# Mutating a minibinder against an XRE family regulator

The target was an XRE family transcriptional regulator from Nevskiaceae, or possibly one domain of it. Its site consisted of two helices and their adjoining loops.

Target sequence: MPRSRKSRYADEYRVLLELLADARIASGITQVELSKKTGTSQGMLSKIERGVVRIDMADLLDYIDGIGADPIAFMTSYLKAIGWKPSGKKRKS

Starting minibinder, 86 residues: SEEERKRTVKKVVEELEKRGIEYKVYDLGDFIYIKIEPSEKFPLYFTKEKGKFKLVDKDPNKEEADEYKEAKEEFKKIIEEVEKKQ

Predicted complex (target, then binder):
């Protein structure tokens, strides 16, 4: 299997979806309950979690808020999960 | 408080490490959960309820194999024992 930039980004996006679903389940909130809080239909939430429809930033923030998580903390967990490093990691001694 | 939260997580994490149990902690600001994967097929989630980590047992669509039920009881007891200790 060739490894490409698109394959790496697809892997990172899959981690995002796993974290979203994991966090929702851990919060004890069903897709139906979340749909009522966010105004996004349960069917759409199911498609987002399965990767059928991509989530945009506004819907992502609504999702995170709807499960009772802090968006900044959520993103920190995501960046850690994918091993993201700032480009400014140049160290000069 | 954040210090209280850190102390609670540390207690549970230290016991999991002593038992050689792999886990992940996710701090989402307003709640923290611990994920334990006894099998890739059935992750277990523990989140704080009334100041203690408890198993999240809300999966209405999952039929449970005997292995899964046994893993749930095992890890549930481990976490409960840790949370009762001072």
């Amino acid at each position: 299997m060739p490894r490409s930039r698109k394959s790496r980004y697809a892997d990172e996006y899959r981690v995002l979806l796993e974290l979203l679903a994991d966090a929702r389940i851990a919060s004890g909130i069903t897709q139906v309950e979340l749909s009522k809080k966010t105004g996004t239909s349960q069917g759409m939430l199911s498609k987002i979690e399965r990767g059928v429809v991509r989530i945009d930033m506004a819907d992502l923030l609504d999702y995170i808020d709807g499960i009772g998580a802090d968006p900044i903390a959520f993103m920190t967990s995501y960046l850690k999960a994918i091993g993201w490093k700032p480009s400014g990691k140049k160290r000069k001694s | 408080s954040e210090e209280e939260r850190k102390r609670t997580v540390k207690k549970v994490v230290e016991e999991l490490e002593k038992r050689g149990i792999e886990y992940k902690v996710y701090d989402l600001g307003d709640f923290i959960y611990i994920k334990i994967e006894p099998s890739e097929k059935f992750p277990l989630y523990f989140t704080k309820e009334k100041g203690k980590f408890k198993l999240v047992d809300k999966d209405p669509n999952k039929e449970e194999a005997d292995e899964y039920k046994e893993a749930k009881e095992e890890f549930k007891k481990i976490i409960e024992e840790v949370e009762k200790k001072q």

All structures and outcomes here came from prediction, not measurement. Each mutant was built on the best design so far and compared with it, and mutations were carried forward only where stated.

## The binder's sheet and loops

Binder Leu28 went to His and Tyr33 to Val. The leucine had touched target Ala69 and Phe74 and shared a backbone hydrogen bond with Asp70; the tyrosine had covered target Asp22, Ala23 and Ala26. The modelled interaction got much weaker. The binder could not be placed reliably, perhaps because two hydrophobic contacts were disturbed together.

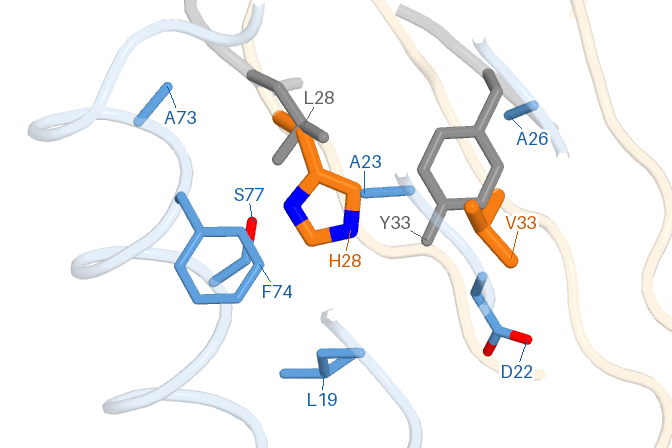
Leu28 to His and Tyr33 to Val near target Ala23 and Phe74, with old side chains gray, new ones orange and target residues blue. Only one of the repeated predictions is pictured each time, with dashes for its possible hydrogen bonds; the discussion ignores those that don't recur across predictions.

The next mutant changed Asp30 to Thr, Lys35 to His and Tyr45 to Ser. Asp30 had grazed the target's Gly68 loop. Lys35 had formed a salt bridge and Tyr45 a hydrogen bond with target Asp22, the tyrosine also covering Ile25 and Ala26. It came out behind in the prediction. Both bonds vanished, probably outweighing new links from binder Thr30 to target Gly68 and binder Lys58 to target Asp22.

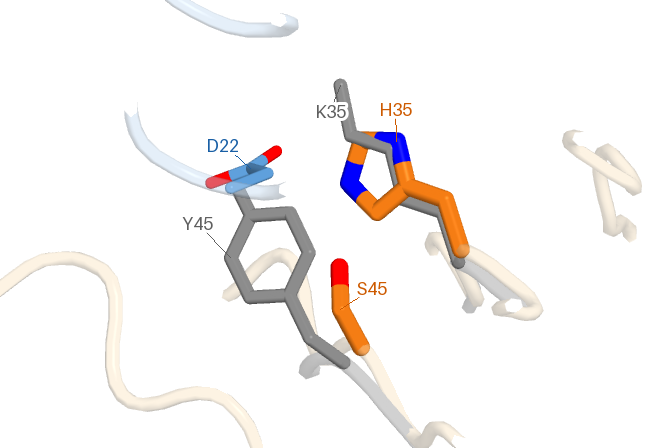
Tyr45 to Ser and Lys35 to His by target Asp22, with the old binder overlaid on the new pose.

Binder Tyr26, which lay against target Leu19, became Lys, while Tyr33, over the same helix, became Ala. The modelled interaction weakened. Lys26 formed salt bridges with target Glu18 and Asp22, but the binder shifted and its Leu28 lost its original contacts. Charge pairing apparently could not replace the two rings.

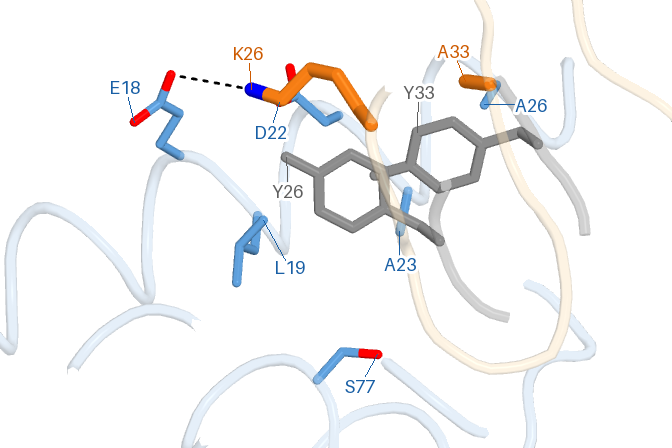
Tyr33 to Ala and Tyr26 to Lys near target Glu18, Leu19 and Asp22.

Phe31 to Asn was paired with Lys58 to Tyr. Phe31 had nestled among target Ala23, Ser27, Gly68 and Ala69, whereas Lys58 had no lasting contact. This mutant fell far behind in the prediction. No reliable pose emerged, plausibly because a small polar residue could not fill the ring's place.

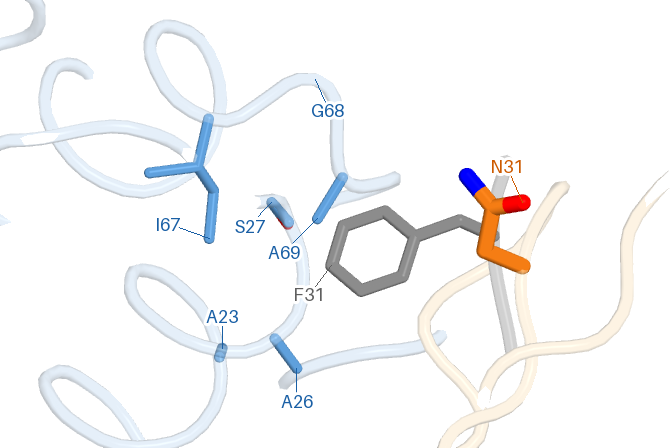
Phe31 to Asn among target Ala23, Ser27, Gly68 and Ala69.

Binder Leu28, beside target Ala69 and Phe74, went to Phe, and Tyr33, over target Asp22, Ala23 and Ala26, went to Ser. The result was a weaker modelled interaction. Phe28 additionally reached target Leu19 and Ala23, but Ser33 only brushed Ala26, so one ring may not have made up for the other.

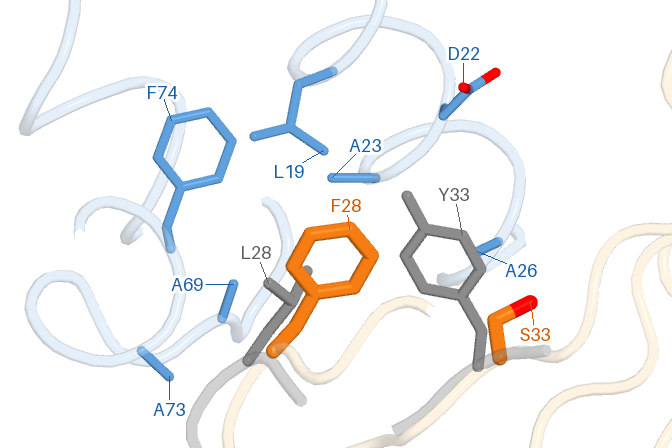
Leu28 to Phe and Tyr33 to Ser near target Leu19, Ala26 and Phe74.

## The edges of the site

Binder Asp27 became Glu and Asp30 became Asn. The backbone of Asp27 had hydrogen-bonded to target Ser77, and Asp30 had skimmed target Gly68, Ala69 and Asp70. The modelled interaction got stronger, and both mutations were kept. Glu27 only grazed target Ala73 and Asn30 had no steady partner, so contacts did not explain the gain. Removing a negative charge near target Asp70 may have helped.

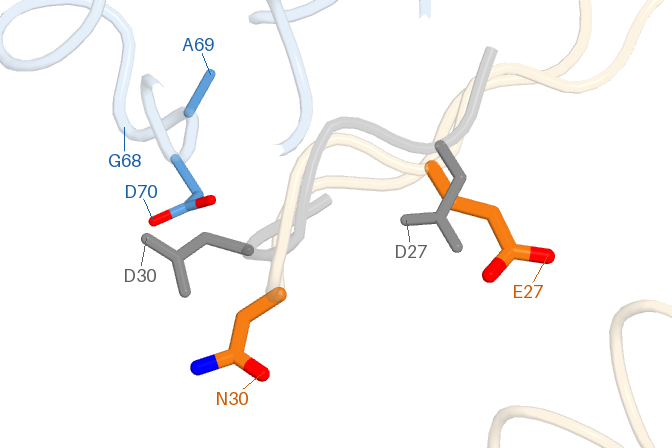
Asp27 to Glu and Asp30 to Asn, with target Gly68, Ala69 and Asp70.

Val56 to His came with Lys62 to Glu; only the valine had touched the target, at Ala26. The pair came out behind in the prediction. His56 reached target Ala26 and Gly28, but binder Lys58 lost the hydrogen bond to Gly28 that it made in the best design so far, possibly through crowding.

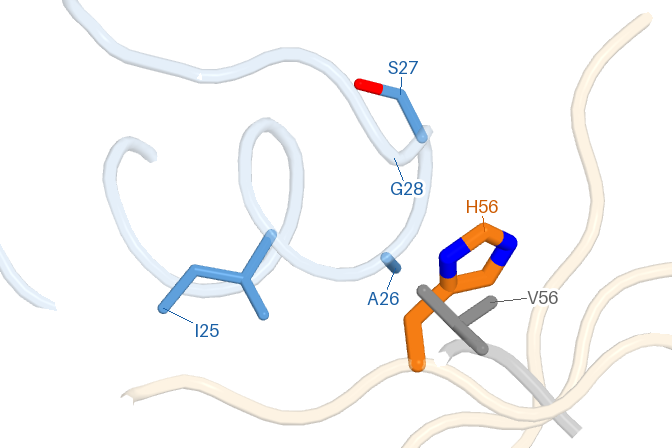
Val56 to His beside target Ala26 and Gly28.

Binder Phe31 went to Ala, Lys35 to Leu and Lys58 to Met. The ring had sat between target Ala23, Ala26, Ser27 and Ala69, and the lysines had bonded to target Asp22 and Gly28, respectively. The modelled interaction weakened sharply. The pose became uncertain, as with the earlier loss of Phe31, though the lysines could also have mattered.

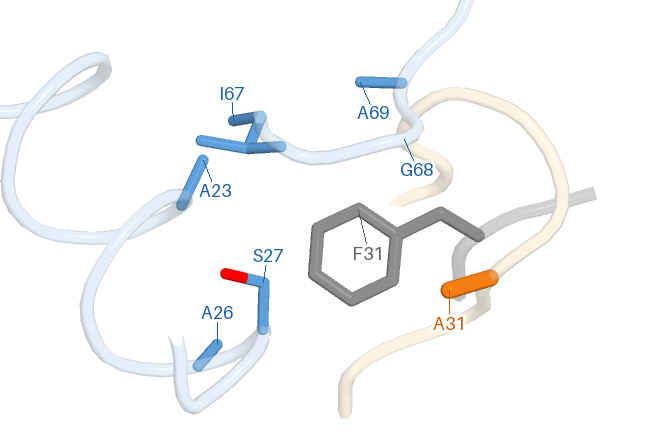
Phe31 to Ala near target Ser27 and Ala69, with the mutant overlaid on the earlier pose.

## Along the target's helices

Another mutant combined Gly29 to Trp, Tyr33 to Phe and Tyr45 to Phe. Gly29 had lightly touched target Asp70 and Ala73; both tyrosines had covered target Asp22 and Ala26. It finished far behind in the prediction. The rings kept their packing, but hydrogen bonds to target Asp22, Asp70 and Gly28 disappeared. Either the missing hydroxyls or a bulky tryptophan in the loop could have been responsible.

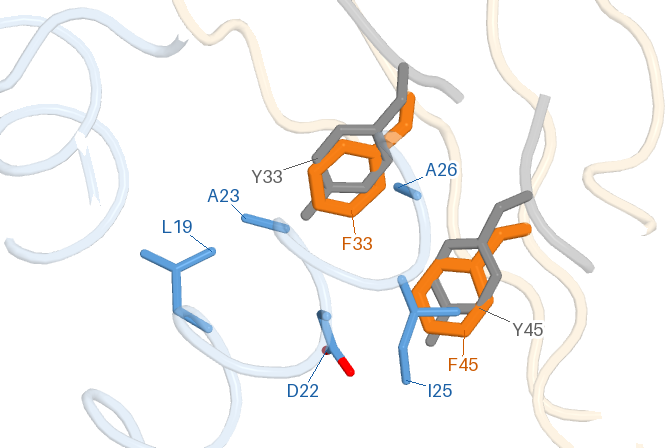
Tyr33 to Phe and Tyr45 to Phe over target Asp22, Ile25 and Ala26.

Binder Tyr45, hydrogen-bonded to target Asp22, became Asn, and Lys58, bonded to the backbone of target Gly28, became His. A much weaker modelled interaction followed. Asn45 scarcely reached target Ala26 and His58 had no lasting contact, suggesting that the shorter side chains could not span the gap.

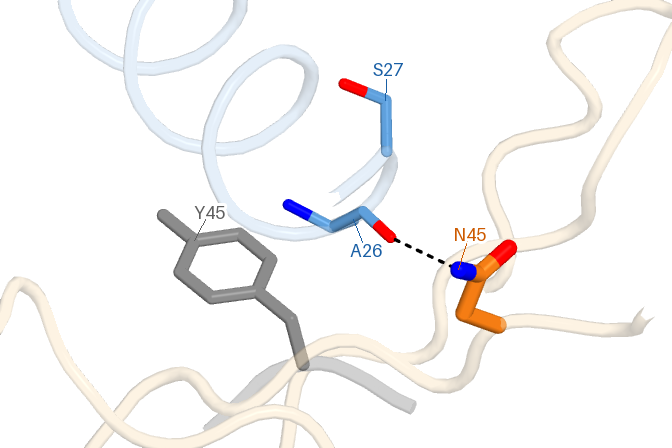
Tyr45 to Asn near target Ala26 and Ser27, with the old binder overlaid on the new pose.

Binder Glu27, which grazed target Ala73, returned to Asp, while Ala65, with no steady contact, went to Ser. The prediction was about level, so neither was kept. Hydrogen bonds formed to target Ser77 and Gly68, while that to Gly28 was lost. The tie hinted that Asn30 had mattered more than Glu27 in the earlier gain.

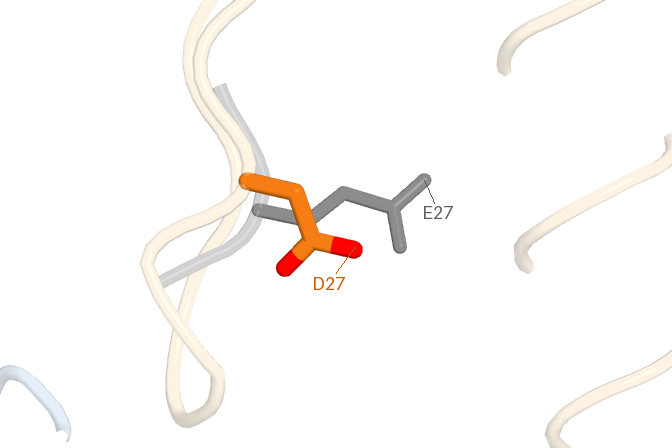
Glu27 to Asp, with no target residue near enough to draw.

## The loop at target Phe74 and its surroundings

Binder Leu28 went to Met, Glu49 to Lys and Val56 to Lys. Leu28 had rested on target Ala69 and Phe74, Val56 on target Ala26, and Glu49 had no regular partner. This mutant came out ahead in the prediction and became the best design so far. Met28 preserved the leucine's contacts, and Lys56 spread across target Ile25, Ala26 and Gly28. Binder Glu27, Asn30 and Thr47 gained hydrogen bonds to target Ser77, Gly68 and Ala26, respectively, although binder Phe31 and Lys58 lost some contacts. Longer reach and added positive charge may have suited this acidic site, but no mutation could be credited alone.

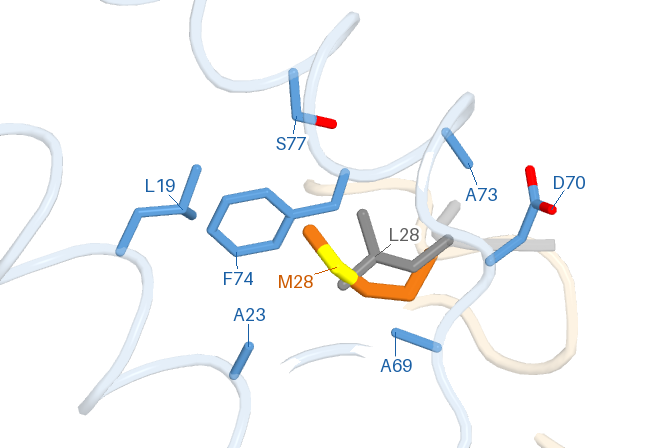
Leu28 to Met beside target Ala69, Asp70 and Phe74.

Binder Met28, on target Ala69 and Phe74, became Tyr, and Thr47, bonded to the backbone of target Ala26, became Met. The modelled interaction got far weaker. Tyr28 touched more of the target, yet hydrogen bonds to target Ala26, Gly68 and Ser77 were lost. Methionine lacks threonine's hydroxyl, and the ring may have displaced the loop.

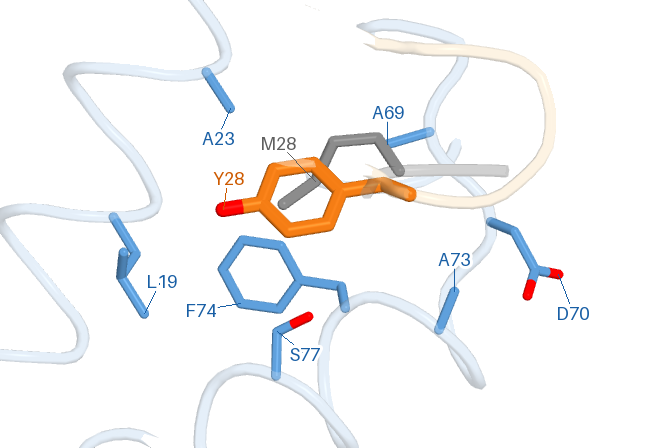
Met28 to Tyr among target Ala23, Ala69, Phe74 and Ser77.

In the binder's second helix, Tyr68 went to Phe and Exact contacts with the target were absent for both it and Glu83, which went to Lys. The mutant landed far behind in the prediction. Neither new residue engaged the target steadily, leaving the drop unexplained by contacts.

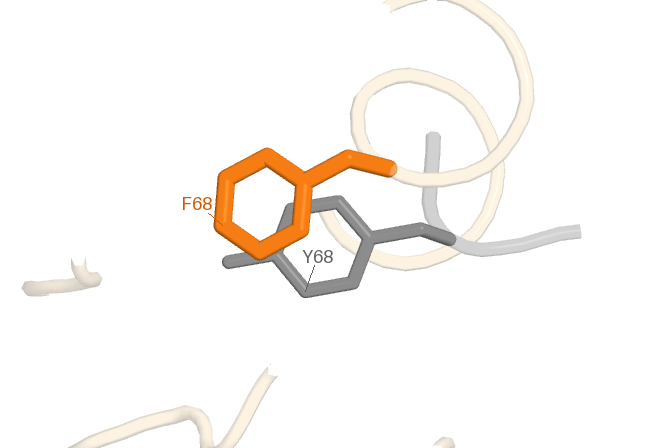
Tyr68 to Phe, with the old binder overlaid on the new pose and no target residue nearby.

Binder Met28 returned to Leu, and Phe31 became Tyr. Both had touched target Ala69, the methionine also meeting Phe74 and the ring Ser27. The modelled interaction weakened greatly. Tyr31 hydrogen-bonded to the backbone of target Ala23, while binder Lys56 lost target Ile25. Since leucine had served earlier, a hydroxyl in a snug space was a plausible but unproven cause.

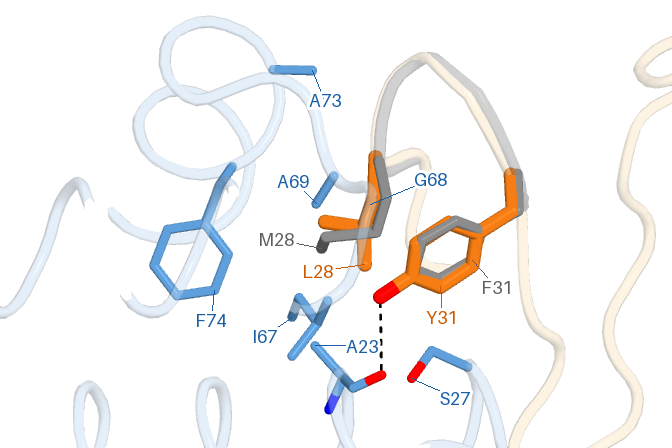
Met28 to Leu and Phe31 to Tyr near target Ala23, Ser27 and Phe74.

## The strand beside target Leu19

Binder Tyr26 went to Leu, Met28 to Phe and Thr47 to Ala. Their respective target partners had included Leu19, Phe74 and Ala26. This combination came out far behind in the prediction. It had no dependable pose, perhaps reflecting altered packing together with the loss of threonine's hydroxyl.

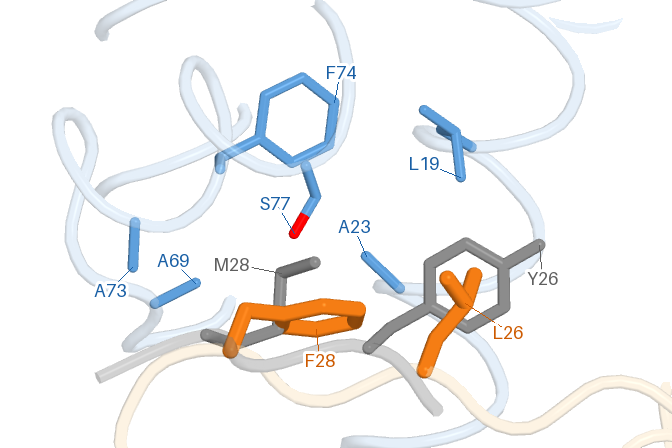
Met28 to Phe and Tyr26 to Leu near target Leu19 and Phe74.

Binder Tyr26, against target Leu19, became Phe, and Glu27, whose backbone bonded to target Ser77, became Asp. The modelled interaction strengthened, and both were kept. Those contacts persisted, and binder Lys35 gained a salt bridge to target Glu18. The ring apparently needed no hydroxyl to cover leucine, though the two mutations' effects were not separated.

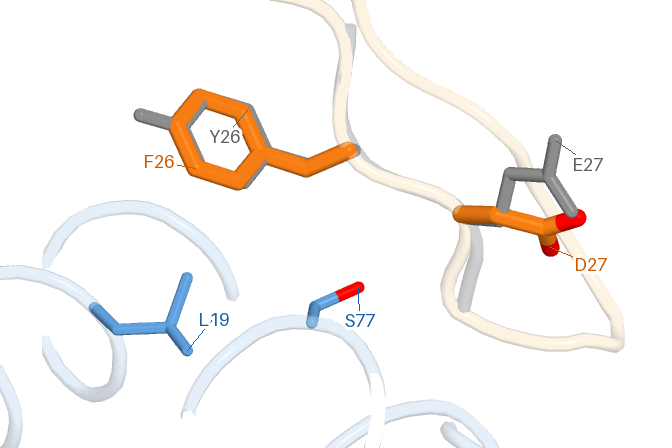
Glu27 to Asp and Tyr26 to Phe, with target Leu19 and Ser77.

## What the target wants from a binder

That last mutant was the best overall, far ahead of the start in the prediction. It carried Tyr26 to Phe, Leu28 to Met, Asp30 to Asn, Glu49 to Lys and Val56 to Lys.

Final sequence: SEEERKRTVKKVVEELEKRGIEYKVFDMGNFIYIKIEPSEKFPLYFTKKKGKFKLKDKDPNKEEADEYKEAKEEFKKIIEEVEKKQ

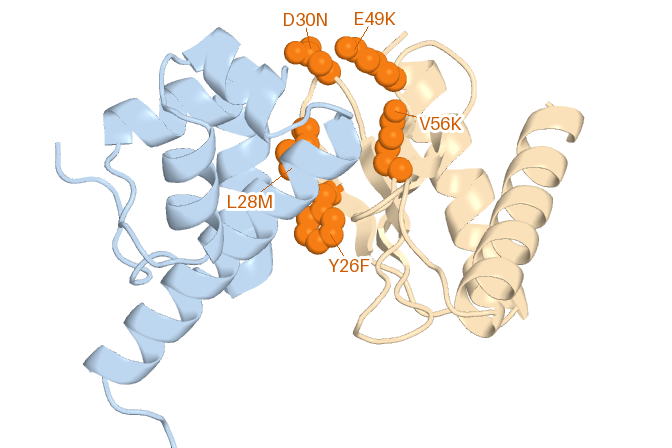
The final complex, with the target pale blue, the binder pale orange and side chains that differ from the start as orange spheres.

The predictions favored an aromatic binder face: Phe26 on target Leu19, Phe31 between target Ser27 and Ala69, and Tyr33 and Tyr45 over target Asp22 and Ala26. At binder position 28, they preferred a nonaromatic hydrophobic side chain against target Ala69 and Phe74, with its backbone bonded to Asp70.

Around this core, they favored binder Lys35 pairing with target Glu18 and Asp22, and binder Lys56 reaching across target Ile25, Ala26 and Gly28. Hydrogen bonds ran from binder Tyr45 to target Asp22, from binder Asn30 and Thr47 to the target's backbone, and from the backbone of binder Asp27 to target Ser77.

The predictions disfavored mutants that shrank the interface aromatics, put a ring at binder position 28 or added a hydroxyl at position 31, even when new contacts appeared. Because every mutant combined mutations, these preferences for single positions remained inferences.